# Designing a minibinder for a PIN domain-containing protein

The target is a PIN domain-containing protein from Streptomycetaceae.

Target sequence: MSGGYILDHTAVRALALGRPYMVARVIRSAQTAVPLYVPAVPFAQGLTESVLGEVYERLQDALAAPCFVFRALGEATCWSVAQIAHERATDIATAHAAHLALSTGLPVLTQQPDAYKRVDARIDTEQID

Starting binder: MDDFDIKVVISRIDDSDSIEVEITLTDKETGKEYILRFNFDNESEMEEFKEHIDDRTEIIEIN

In silico complex, binder last:
Amino acid sequence: MSGGYILDHTAVRALALGRPYMVARVIRSAQTAVPLYVPAVPFAQGLTESVLGEVYERLQDALAAPCFVFRALGEATCWSVAQIAHERATDIATAHAAHLALSTGLPVLTQQPDAYKRVDARIDTEQID
Amino acid sequence: MDDFDIKVVISRIDDSDSIEVEITLTDKETGKEYILRFNFDNESEMEEFKEHIDDRTEIIEIN
């Protein structure tokens, strides 16, 4: 079975703050071997919105778990992210998650599903609390 | 992705609504442990968490 979920910045923030849905999602993903993709820009933005020293260390420990797959921002991806953000008038964290959703076909975990429908109606989302 | 044994320890702190959650993922092949720690603000959040996890998950509650 293959698949996965992409965390946007709201999902990263929710996880960093220990919100129940996201904590449970980590467990479900570990149980079913379904990876959680963490794009660089959503990661940085979600951390900025939530970071306290202790929370940062706990999140760093959590992200060492192999169910998380970090997705760096390489040059080719930067071009795509910039194009999406410009053409759809959205922030670059949303654009980075959207880029991955379009390239992989995987759903985005988000508190803001309408933001992704605005980018491209083909993007599947799973709303988190 | 590797196979894991999953253990969840839920701890309640006297005179507090805060609930500590410690999740241990143990790689079945290597024995390596990954320890994840979170806090819930109240019992309602803890109950929501329980509703989203598999019944086969080992949960230990310390009151």

All structures and binding effects described here are computed, not measured.

## Around target Arg19 and Pro20

Problem: Binder Asp41, in a loop, forms a salt bridge with target Arg19. What happens to predicted binding with D41Y?

Solution: It deteriorates, so the starting design remains the incumbent, the best so far. Tyr41 finds no steady contact, and a neutral ring probably cannot replace the charge pairing.

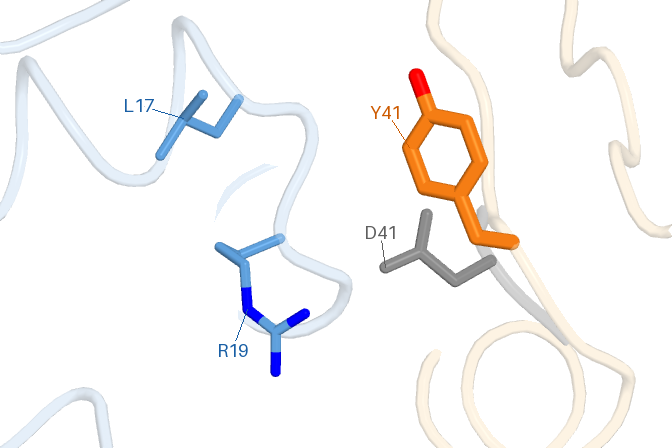
D41Y near target Leu17 and Arg19, with the old side chain gray, the new one orange and target residues blue. The close-ups each come from a single predicted structure, whose polar contacts are dashed; some don't hold up in repeat predictions, and the text doesn't count them.

Problem: Binder Phe4 touches target Pro66, and binder Ile23 touches target Ile27. In the binder's helix, Glu48 meets target Pro20, while Phe49 covers target Pro20, Val23, Ala24 and Ile27. Is F4Y/I23L/E48L/F49T predicted to gain affinity?

Solution: No, predicted affinity falls sharply, and the variant cannot be placed reliably on the target. Shrinking Phe49 may empty a hydrophobic patch, though no edit is isolated.

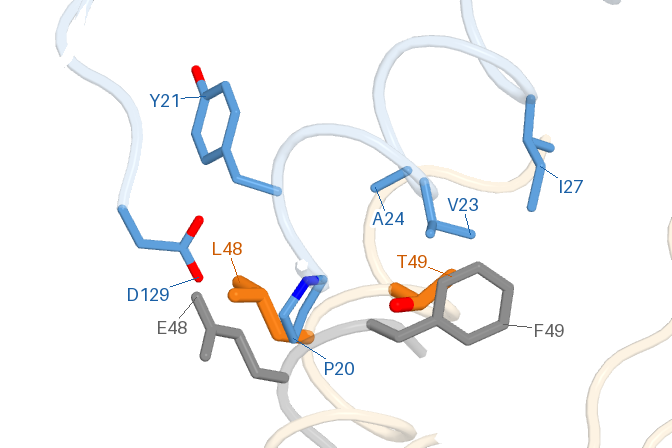
F49T and E48L with target Pro20, Tyr21, Val23, Ala24, Ile27 and Asp129.

## The binder's N-terminal end

Problem: Binder Ile6, on the first strand, rests against target Ile27, Ala30 and Gln31. Where does I6V belong: stronger binder, weaker binder or no change?

Solution: Stronger binder, by prediction, and the new incumbent. Val6 keeps target Ile27 and Gln31, while binder Phe4 gains a backbone-to-backbone hydrogen bond with target Ala30. The shorter side chain may let the strand settle closer.

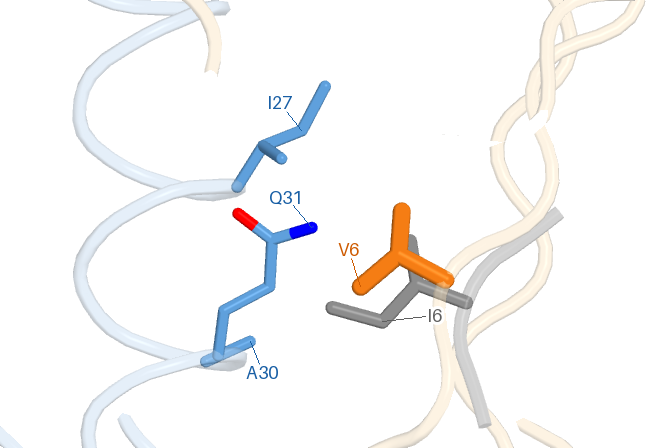
I6V with target Ile27, Ala30 and Gln31.

Problem: Besides making that hydrogen bond, binder Phe4 lies against target Ala30 and Pro66. Is F4R an upgrade?

Solution: No, a predicted downgrade. Arg4 retains only target Pro66, and binder Met1 loses target Ala33, Val34 and Cys67. A long, charged side chain probably fits this nonpolar spot poorly.

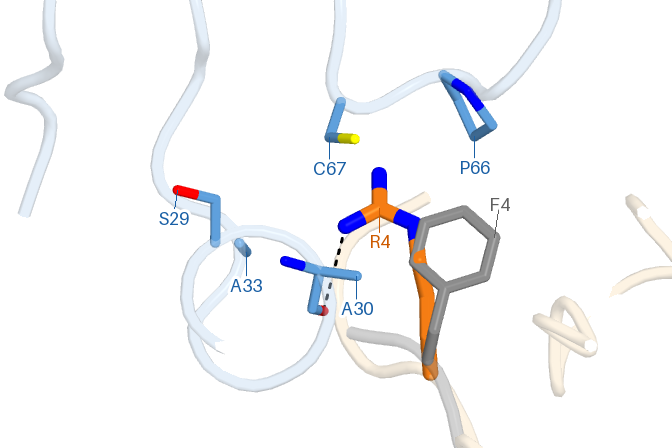
F4R with target Ser29, Ala30, Ala33, Pro66 and Cys67.

Problem: Binder loop residue Asp3 only grazes target Ala30 through Ala33. What does D3K do to affinity?

Solution: It lowers predicted affinity and is dropped. Lys3 brushes target Ala30 and Gln31, binder Met1 leaves target Val34, and the binder's Asp41 salt bridge disappears. The faint local contacts offer little explanation.

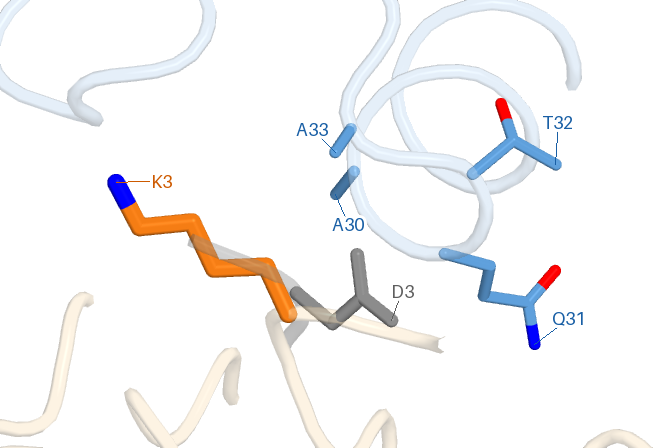
D3K with target Ala30, Gln31, Thr32 and Ala33.

Problem: Binder Phe4 contacts target Ala30 and Pro66, and binder Ile53, just past the helix, contacts target Ala24 and Ile27. How does binding respond to F4L/I53K?

Solution: It probably deteriorates. Leu4 preserves the old contacts, but Lys53 only skims target Ala24. The binder also loses its Asp41 salt bridge and the hydrogen bond from its Asn39 to target Arg58. Lost hydrophobic cover at position 53 is a plausible, unisolated cause.

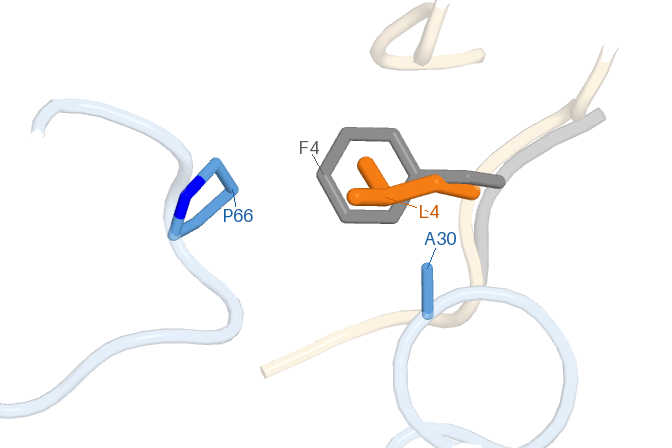
F4L with target Ala30 and Pro66.

## The binder's helix and third strand

Problem: Binder Glu48 touches target Pro20 and sits near the like-charged target Asp129. Is E48N a gain-of-affinity edit?

Solution: No, it reduces predicted affinity. Asn48 keeps the proline contact, but the binder's Asp41 salt bridge is lost. Removing an apparent repulsion does not pay here, for reasons the contacts leave unclear.

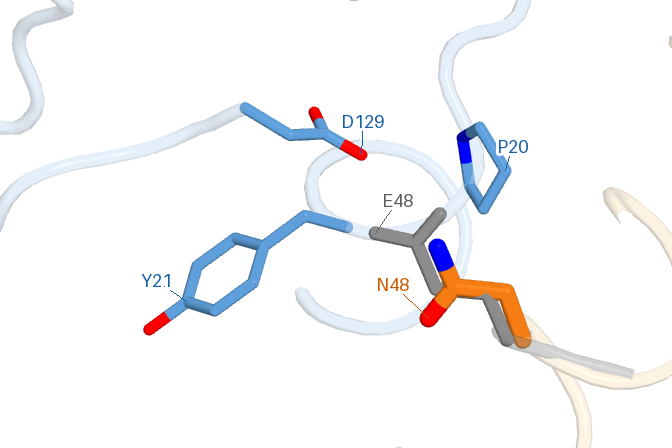
E48N with target Pro20, Tyr21 and Asp129.

Problem: Binder Asp3 is peripheral. On the third strand, Tyr34 covers target Ala64 through Pro66, Phe38 meets target Leu15, Gly18, Val23 and Arg58, and Phe40 meets target Pro20 and Val23. Is D3G/Y34R/F38W/F40Y stronger, weaker or unchanged?

Solution: Much weaker, as modelled. Arg34 loses target Pro66 and Trp38 loses target Arg58. Tyr40 hydrogen-bonds to the backbone of target Gly18 but leaves target Val23. The binder's Asn39 and Asp41 links also break, so the larger rings may displace the strand.

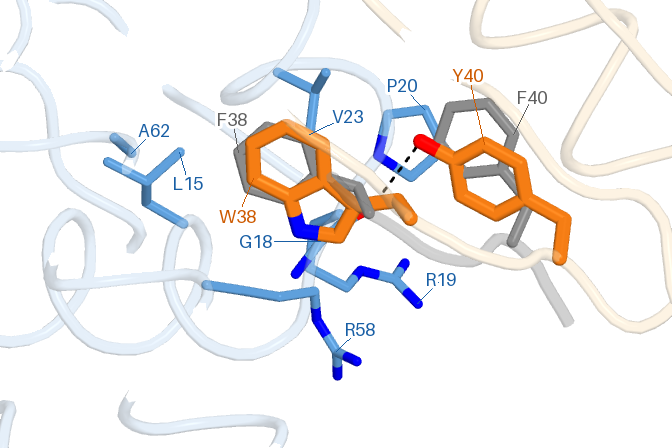
F38W and F40Y with target Leu15, Gly18, Arg19, Pro20, Val23, Arg58 and Ala62.

## Around target Ile27 and Ala30

Problem: Binder Phe4 sits on target Ala30 and Pro66, and binder Leu25, on the second strand, also touches that alanine. Is F4L/L25F an upgrade?

Solution: No, more of a predicted sidegrade, and the incumbent stays. Leu4 holds the old contacts and Phe25 adds target Val26 and Ile27. However, binder Phe38, Asn39 and Phe40 lose contacts, so gains and losses may cancel.

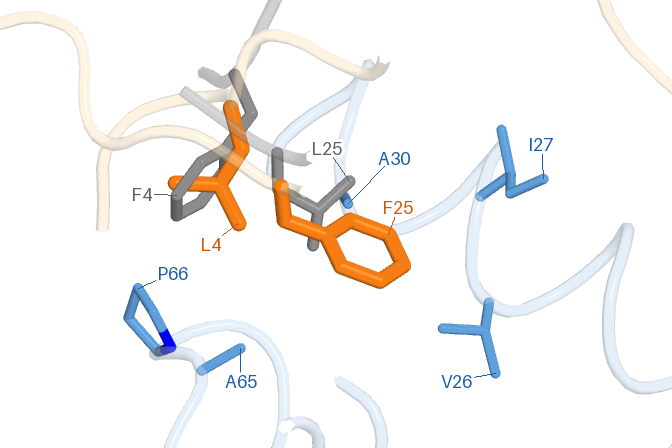
F4L and L25F with target Val26, Ile27, Ala30, Ala65 and Pro66.

Problem: Binder Val6 nestles against target Ile27 and Gln31. What does V6W do to affinity?

Solution: It lowers predicted affinity greatly, leaving no trustworthy binding arrangement. Since valine also outperforms isoleucine, this site probably has little room.

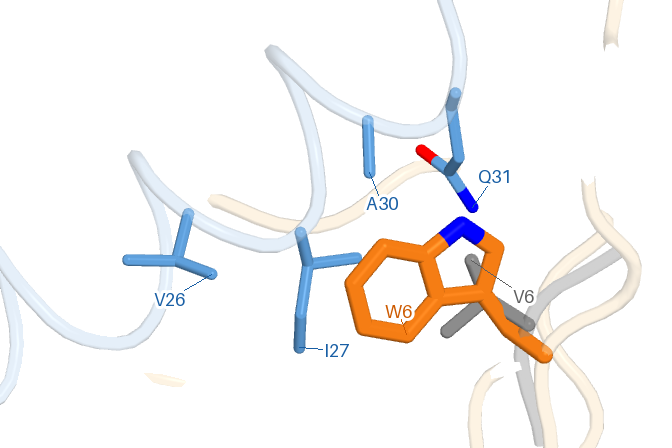
V6W with target Val26, Ile27, Ala30 and Gln31.

## The aromatic side chains and their neighbors

Problem: Binder Tyr34 covers target Ala64 through Pro66, and binder Arg37 has a backbone hydrogen bond with target Arg58. Binder Phe40 and Glu48 flank target Pro20, the ring also reaching target Val23. What happens to binding with Y34H/R37E/F40W/E48R?

Solution: It is predicted to deteriorate severely. His34 loses target Ala64, Glu37 scarcely reaches target Arg58, and Trp40 trades target Val23 for the Gly18 backbone. Arg48 pairs with target Asp129 but approaches the like-charged Arg19. Binder Asn39, Asp41 and His52 lose polar links, probably outweighing the new salt bridge.

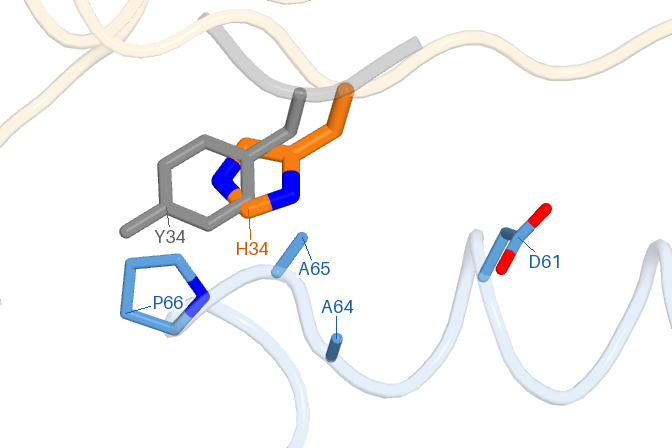
Y34H with target Asp61, Ala64, Ala65 and Pro66.

Problem: Binder loop residues Asp2 and Asp54 graze the target, the first at Ala30 and Ala33, the second at Gln31. Binder Phe4 hydrogen-bonds to target Ala30, and binder Arg37 to target Arg58. Does D2N/F4H/R37H/D54N gain affinity?

Solution: Yes, predicted affinity improves, making this the incumbent. His4 keeps phenylalanine's contacts, Asn2 stays peripheral and His37 loses its hydrogen bond. Binder Asn54 now hydrogen-bonds to target Gln31, and binder Arg56 to that residue's backbone. These bonds may help, but no single edit can be credited.

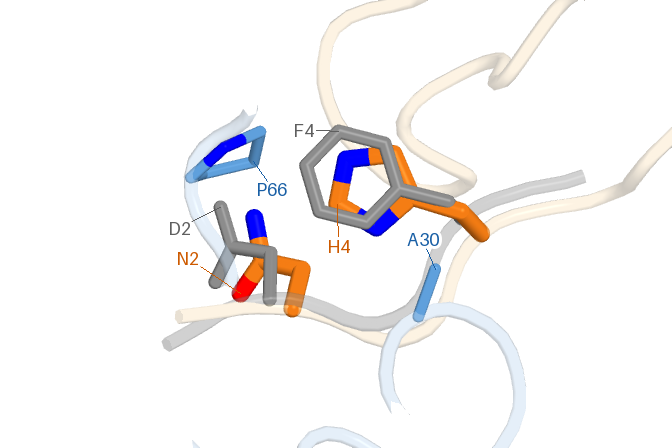
F4H and D2N with target Ala30 and Pro66.

Problem: Binder Phe49 spans target Pro20, Val23, Ala24 and Ile27. Which bin suits F49Y: stronger, weaker or no change?

Solution: A far weaker binder, by prediction. Tyr49 touches the same residues, although binder Phe40 loses target Val23. The contacts hardly explain so large a drop, but burying a hydroxyl among nonpolar groups may be costly.

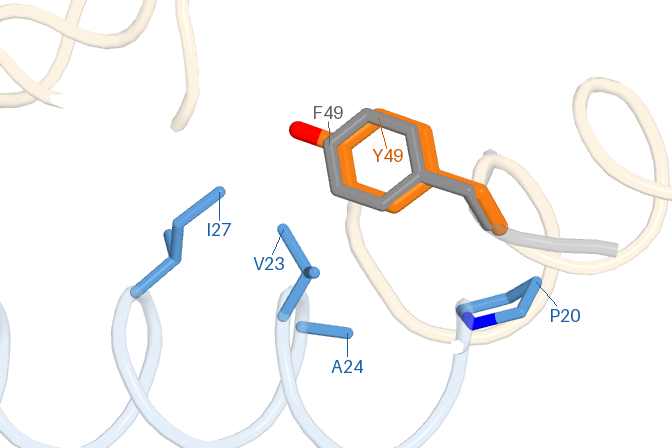
F49Y with target Pro20, Val23, Ala24 and Ile27.

Problem: Binder Leu25 touches target Ala30, and binder Phe38 touches target Leu15, Gly18 and Val23. Binder Glu45 and Glu48 meet target Pro20, with Glu45 also salt-bridging target Arg19. Is L25M/F38L/E45M/E48K an upgrade?

Solution: No, a computed downgrade. Met25 adds target Val26 and Ala62, but Leu38 keeps only target Val23, Met45 forfeits the salt bridge and Lys48 makes only glancing contact. Binder Phe40 and Ile53 also lose packing, suggesting a looser hydrophobic center.

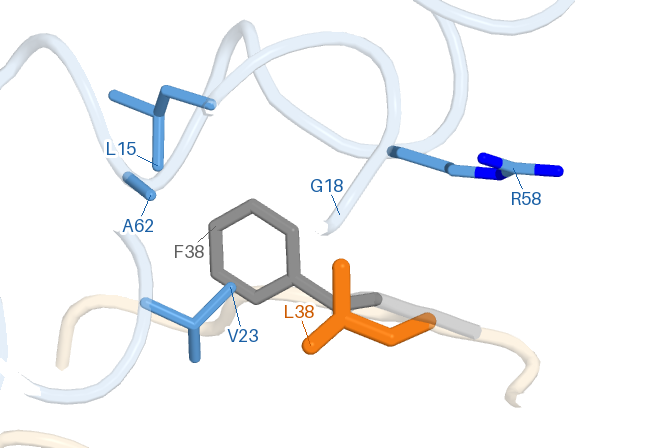
F38L with target Leu15, Gly18, Val23, Arg58 and Ala62.

Problem: Binder Asp3 skims target Ala30 through Ala33, and binder Tyr34 now rests on target Ala65 and Pro66. What does D3K/Y34W do to affinity?

Solution: It raises predicted affinity, and the variant becomes the incumbent. Trp34 keeps tyrosine's packing and hydrogen-bonds to the backbone of target Ala64. Lys3 settles against target Gln31 and Thr32, while binder Arg56 loses its hydrogen bond. D3K alone hurt an earlier incumbent, which hints at Trp34, but the changed background leaves the credit uncertain.

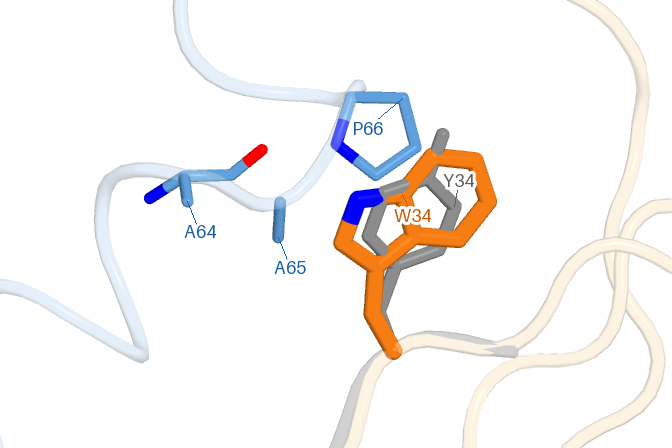
Y34W with target Ala64, Ala65 and Pro66.

Problem: Binder Ile23 touches target Ile27. Binder Glu45, Glu48 and Phe49 surround target Pro20, with Glu45 pairing with target Arg19 and Phe49 extending to target Val23, Ala24 and Ile27. What happens to binding with I23E/E45L/E48K/F49A?

Solution: Predicted binding deteriorates drastically, and no dependable docked structure emerges. Removing the ring, charging a nonpolar position and deleting a salt bridge could all contribute.

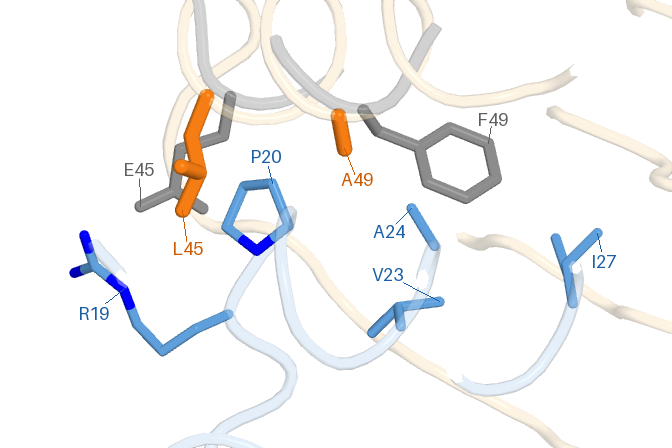
F49A and E45L, laid onto the earlier design's pose, with target Arg19, Pro20, Val23, Ala24 and Ile27.

## What this target wants

The best design carries D2N/D3K/F4H/I6V/Y34W/R37H/D54N. Its interface is modelled with confidence, and it is predicted to bind far better than the starting design.

Final binder: MNKHDVKVVISRIDDSDSIEVEITLTDKETGKEWILHFNFDNESEMEEFKEHINDRTEIIEIN

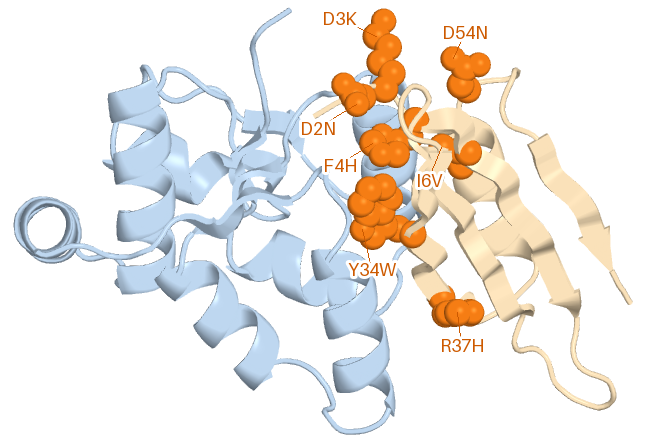
The final complex, with the target pale blue, the binder pale orange and side chains that differ from the start as orange spheres.

The predictions favor hydrophobic cover over target Pro20, Val23, Ala24 and Ile27, supplied by binder Phe38, Phe40, Phe49, Ile23 and Ile53. Phe49 has the clearest support, since even tyrosine fares much worse. Evidence for the others comes from combined edits.

Near target Ala30, they favor a small valine at binder position 6 and a residue at position 4 that preserves the backbone hydrogen bond, as phenylalanine, leucine and histidine do. At the edges, the best design places Trp34 against target Ala64 through Pro66 and Glu45 opposite target Arg19. It also retains Asp41 and Glu48, each favored over its one individually tested replacement.

The predictions argue against bulk at binder position 6, arginine at 4, and polar or small side chains at 49. They also discourage enlarging Phe40 or adding edge contacts at the expense of the hydrophobic center.